Interviewer: A methionine on a helix of NusB, the transcription antitermination protein of Rickettsia massiliae, offers a greasy side chain right beside an acidic one. Our binder for this site is a nanobody, and both chains are numbered sequentially.

Target: MSSNKINKKSIARIAAVQAIYQNILQNNDDMDDIMQNVLSFYQNNNSITDLPENLKISLSISHFKMLVKSVFENINKLDEIIDNHLTNDKDPAHMPILLRALLRVSICELLFCPTTPAKVVINEYTDIANDMLNEHEIGFVNSVLDKIAKEHTRLI

Starting binder: QVQLVESGGGMVQPGGSLRLSCAASGFTFSLFFMSWVRRAPGKGPEWVSYILLGNRYAIYADSVKGRFTISRDNAKNTLYLQMNSLKPEDTALYYCARQPFLLLSPFHYWGQGTQVTVSS

This is the structural model for those sequences.
């Protein structure tokens, strides 16, 4: 028996990073529009691409929506946390868009989403960072998430 | 401008191997799920394999499982298909395809394709 399935929450985390990337790239603050566009991509895969059953990708829609909503509700605090981890003369405005999107979502789930254990959150976003980012950016993500996990109790 | 350029096809005898490449440009490659699709003579498109953002999660059509391996190098913006134990029924034009990220196009972007011919 072969399993091609990935955890639906893991896909939801990837989709949330994609949504926040789109938010930054397009300067589009319409949360509902962004969520609808990303979900349409995932939900319409079967009707548009005619994928066989073993190639279908599904996500936890509730987890995706919770993540995106939570990022939008806390965006100023998330950016403050991210920017405070930058060193010396680095300009927050020059942070690569994909790196900022991943940090917004990962820090948000770590701090503001009580249903997932911190160790699981860190492991999941480390895997996503390893896929999406270069080695220098991966190191930065690991450093930020490790520091937050050591210093903070979840805000519930 | 999105560009996908497939290469590495050719003629090979049954049981042989080939490695296909797809060079991507004009978009942030590491954000997109990628796939290989093939079109055999006189047939419609058939999905061969699908890969998520990295090499950890890959999915294969039953007809190629155990013989083909999809992979990607996000630093080089390149998608690969290692094809082993090739059979005559693998003869097809192979396309690299990008999963739509936005609803700007209802179909994948793909290249010109690279021909794989498996014959005695």

How do they meet?

Designer: All structures and binding effects here are computed predictions, not measurements. That methionine, target M132, touches binder S30 in CDR1 and L53 in CDR2. Binder R56 pairs with target D127, CDR3 reaches target Q18 and F41, and framework W47 lies against a target loop.

Interviewer: What does H108->F do in the binder's CDR3?

Designer: The rank is essentially unchanged, so the start remains the running best. H108 has no steady partner, whereas F108 rests on target I48. Contacts with target I14 and F41 are lost elsewhere, perhaps offsetting that gain.

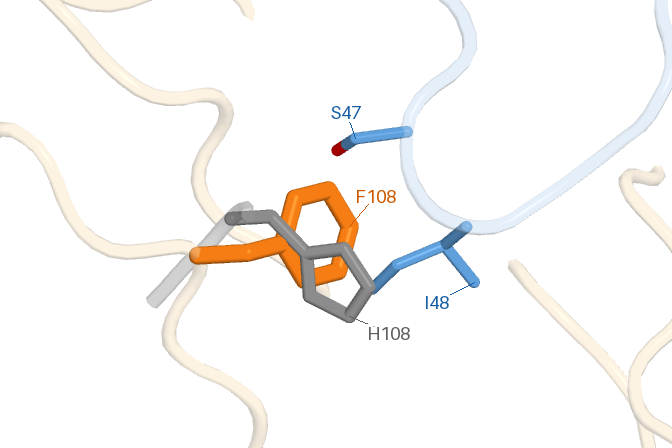
H108->F, with the old side chain gray, the new one orange, and target S47 and I48 blue. The close-ups each come from a single predicted structure, whose polar contacts are dashed; a bond that most other predictions lack is treated as absent in the text.

Interviewer: And Q99->H, in the same loop?

Designer: It ranks slightly higher and becomes the running best. Glutamine lies against target F41, while histidine only grazes target N45, so the contacts don't explain the gain.

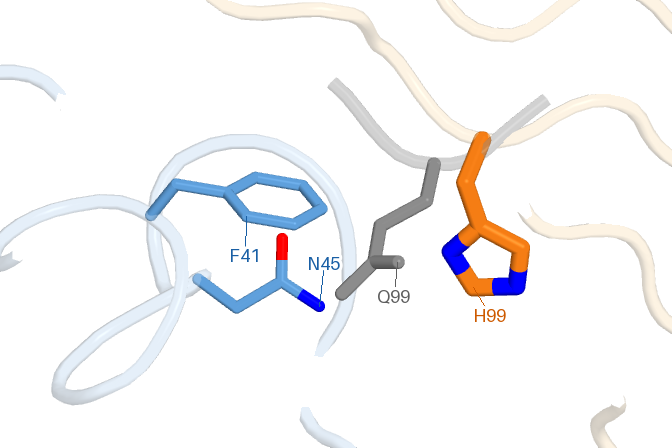
Q99->H with target F41 and N45.

Interviewer: What about L104->I, also in CDR3?

Designer: It comes out about level and is not kept. Both isomers touch target Y21 and L25, and isoleucine adds Q22. This patch seems to accept either hydrophobic shape.

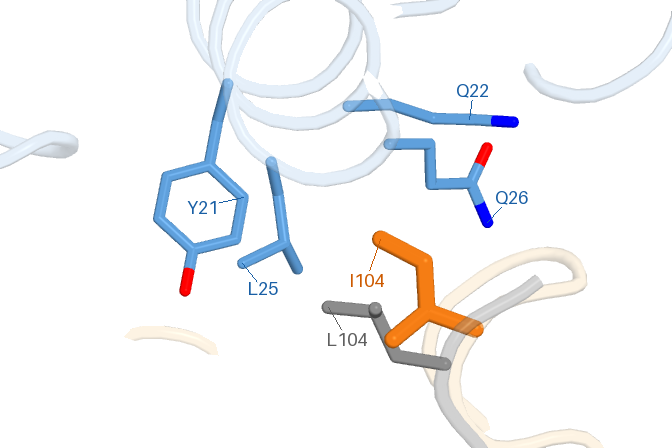
L104->I with target Y21, Q22, L25 and Q26.

Interviewer: How does S30->E fare together with P100->Y?

Designer: The pair is predicted to impair binding and is dropped. Binder S30 hydrogen-bonds to the target M132 backbone, and P100 in CDR3 meets target F41, but the variant cannot be placed reliably. Glutamate might be repelled by target D131, or tyrosine might reshape CDR3; their effects can't be separated.

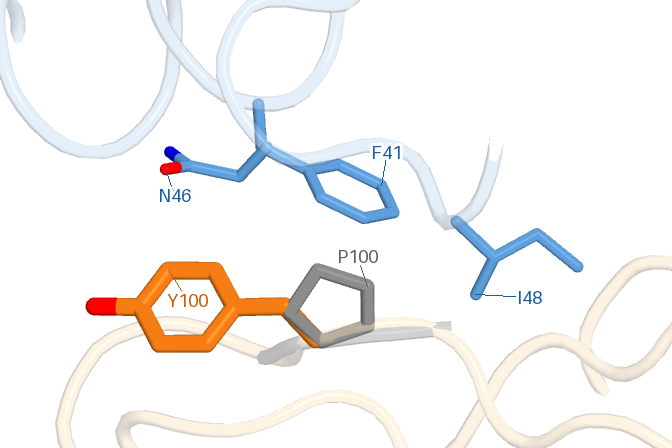
P100->Y with target F41, N46 and I48.

Interviewer: What happens to H108->F with H99 present?

Designer: It comes out ahead and is carried forward. Either ring at 108 now touches target I48, but with phenylalanine, binder H99 gains a hydrogen bond to target N45. Since this mutation makes no difference alongside Q99, the two positions appear to cooperate.

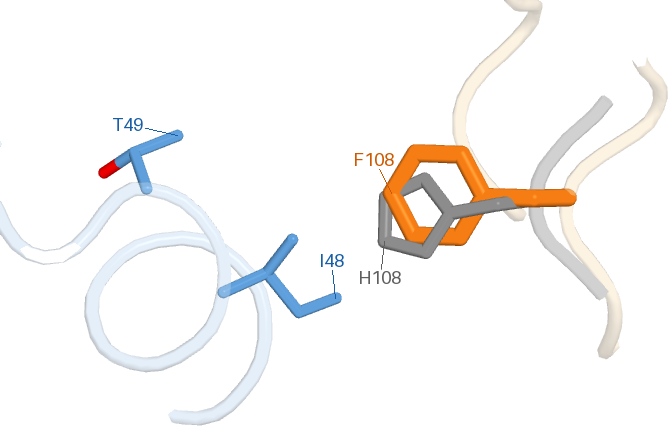
H108->F with target I48 and T49.

Interviewer: Suppose H99->Q is combined with F108->Y?

Designer: That variant ranks lower, so H99 and F108 stay. Q99 touches target F41 and hydrogen-bonds to N46 instead of N45. Y108 keeps target I48 and adds N46. Elsewhere, binder R56 loses the salt bridge it makes with target D131 in the running best. Undoing the 99 and 108 pairing may be the cost, but neither mutation is isolated.

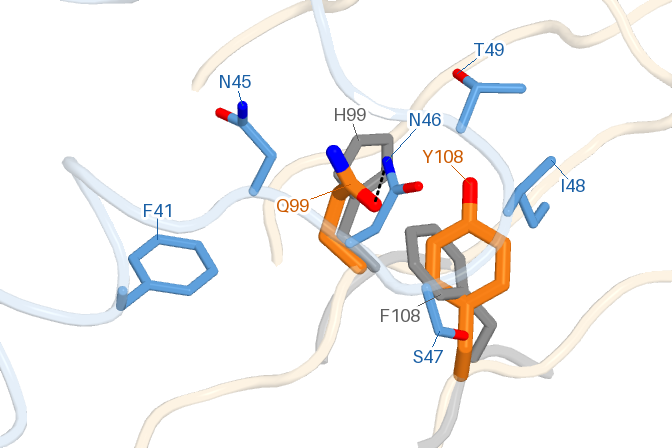
H99->Q and F108->Y with target F41, N45, N46 and I48.

Interviewer: And P100->D by itself?

Designer: It falls behind in the prediction, and proline stays. Both residues only brush target F41, but the binder shifts, losing the R56 salt bridge and the H99 hydrogen bond. Proline's rigid ring may hold CDR3 in a shape that a flexible, charged aspartate does not.

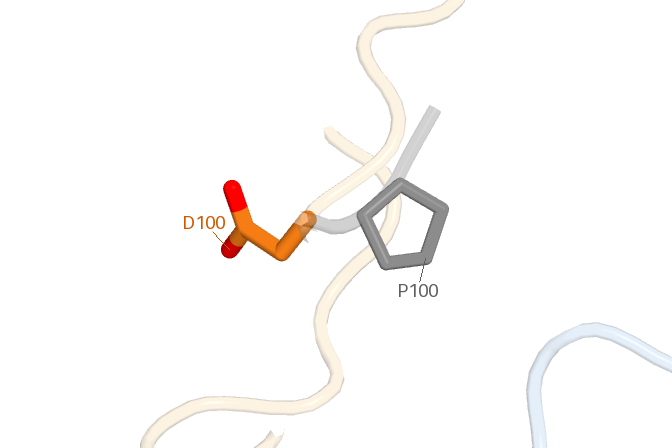
P100->D, with no target residue near enough to draw.

Interviewer: Over in CDR1, what does S30->K do?

Designer: The rank hardly moves, and the running best stands. Serine's hydrogen bond to the target M132 backbone gives way to glancing contacts with L98 and M132. Binder Y50 gains a bond to the target L55 backbone, which may compensate.

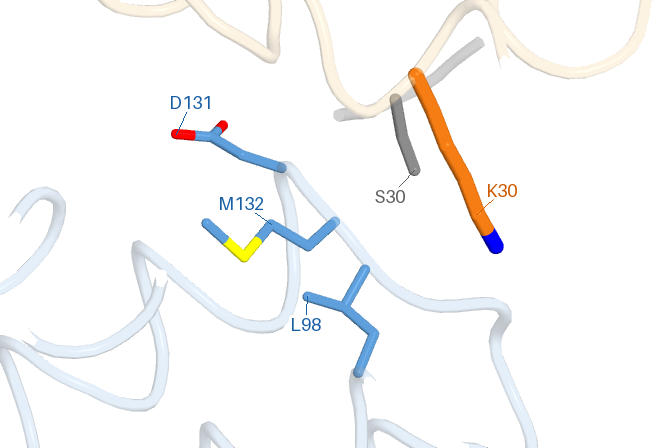
S30->K with target L98, D131 and M132.

Interviewer: What about N55->R with R56->T in CDR2?

Designer: They rank far lower and are discarded. In the running best, binder N55 skims target D131, while R56 lies against D127 and pairs with D131. The variant has no dependable placement. An arginine one position over apparently cannot stand in at this acidic patch, though either mutation could be responsible.

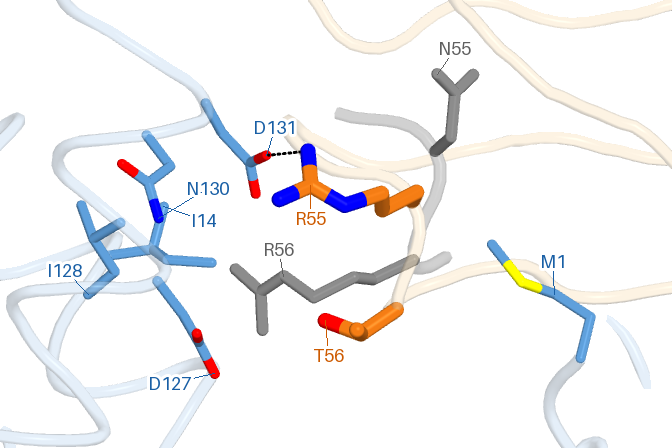
N55->R and R56->T with target D127, I128, N130 and D131.

Interviewer: And L53->H with N55->K?

Designer: This pair comes out behind and is not kept. H53 touches target M132 as leucine does, and K55 barely reaches target N4 and D131. Binder R56 loses its salt bridge, and L31 loses target Y21. Histidine may suit methionine less well, or lysine may disturb the neighbouring arginine.

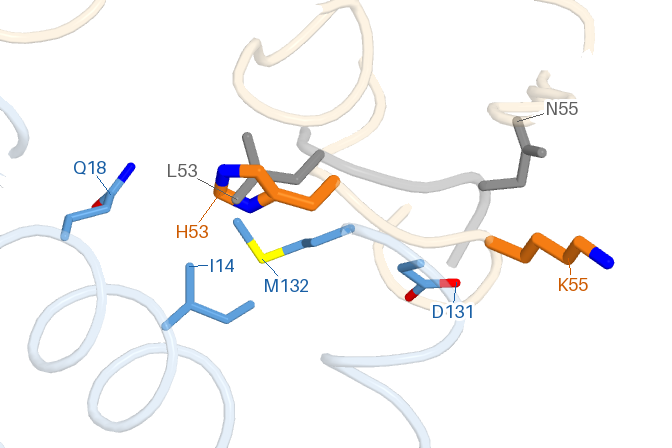
L53->H and N55->K with target I14, Q18, D131 and M132.

Interviewer: How about R56->S with P100->D?

Designer: Together they are predicted to impair binding, so neither is retained. Serine gives up target D127 and D131 for faint contacts with M1 and I6, D100 still just grazes target F41, and the binder shifts. Because P100->D ranks lower alone, the cost of losing arginine is unclear.

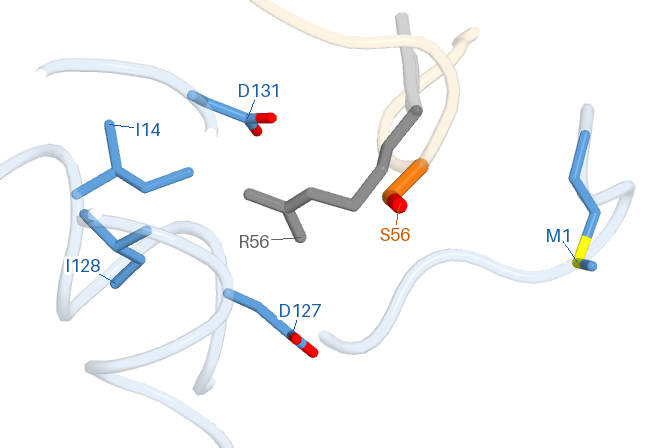
R56->S with target M1, D127 and D131.

Interviewer: What does L53->K do alone?

Designer: It ranks far lower, so leucine stays. L53 rests against target M132, whereas the lysine variant has no trustworthy placement. Putting a charge against that greasy surface is probably costly, which also fits the setback in the variant with polar H53.

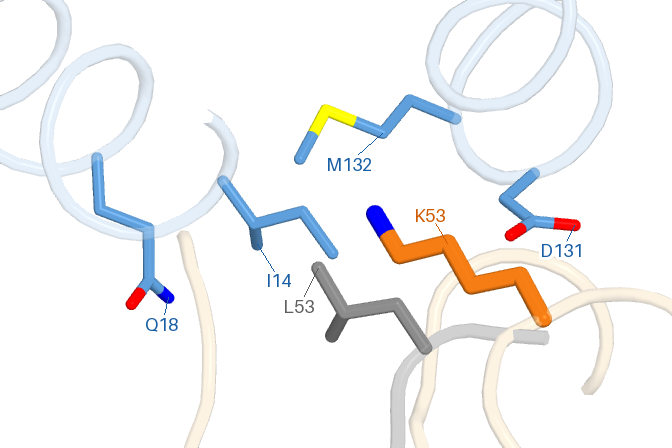
L53->K with target I14, Q18, D131 and M132.

Interviewer: And S30->K with F33->Y, both in CDR1?

Designer: They come out slightly ahead, and both join the running best. K30 retains serine's contacts with target M132. Y33 keeps phenylalanine's packing against target F41 and Y42 and adds a hydrogen bond to Y42. Binder Y50 gains its bond to target L55, while H99 loses its bond to N45. Since S30->K alone is neutral, the new hydroxyl plausibly helps, though perhaps only in combination.

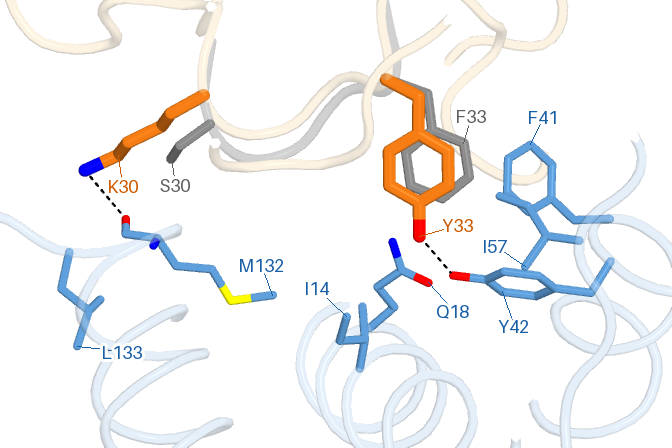
F33->Y and S30->K with target F41, Y42 and M132.

Interviewer: What about Y57->M in CDR2?

Designer: It ranks about the same, and tyrosine is kept. Methionine preserves contact with target I6 and I14 but loses I11 and the hydrogen bond to S10. Hydrophobic cover may be enough here.

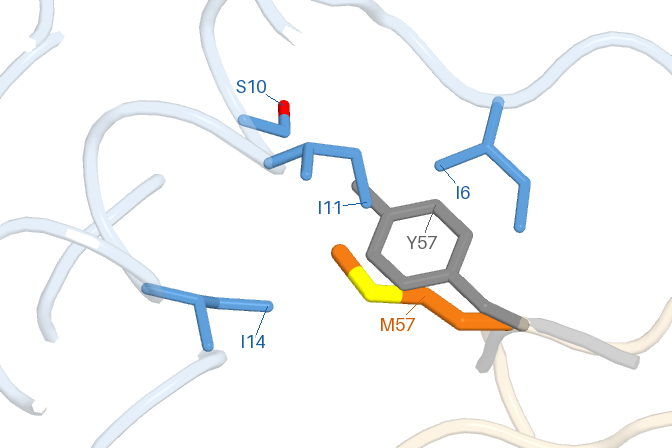
Y57->M with target I6, S10, I11 and I14.

Interviewer: Which design is best overall?

Designer: The one carrying S30->K, F33->Y, Q99->H and H108->F. It ranks far higher than the start, with moderate confidence in its predicted interface.

Final binder: QVQLVESGGGMVQPGGSLRLSCAASGFTFKLFYMSWVRRAPGKGPEWVSYILLGNRYAIYADSVKGRFTISRDNAKNTLYLQMNSLKPEDTALYYCARHPFLLLSPFFYWGQGTQVTVSS

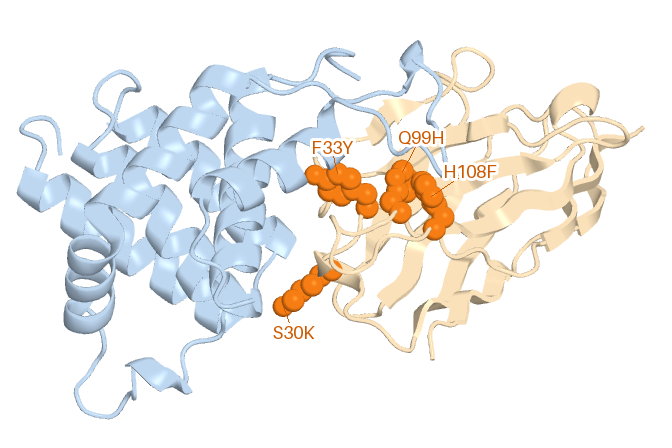
The final complex, with the target pale blue, the binder pale orange, and side chains that differ from the start as orange spheres.

Interviewer: So what does this target want from a binder?

Designer: The predictions favor hydrophobic L53 against target M132, positive R56 at target D127 and D131, and aromatic Y33 against target F41 and Y42. In CDR3 they favor P100 beside target F41, and H99 paired with F108, which ends up on target T49. Binder W47, Y50 and I59 cover the target loop around L55, though no variant changes them. Binder positions 30, 57 and 104 tolerate lysine, methionine and isoleucine, respectively. The predictions argue against lysine at 53, aspartate at 100, and the combinations that remove R56, put histidine at 53 or pair E30 with Y100.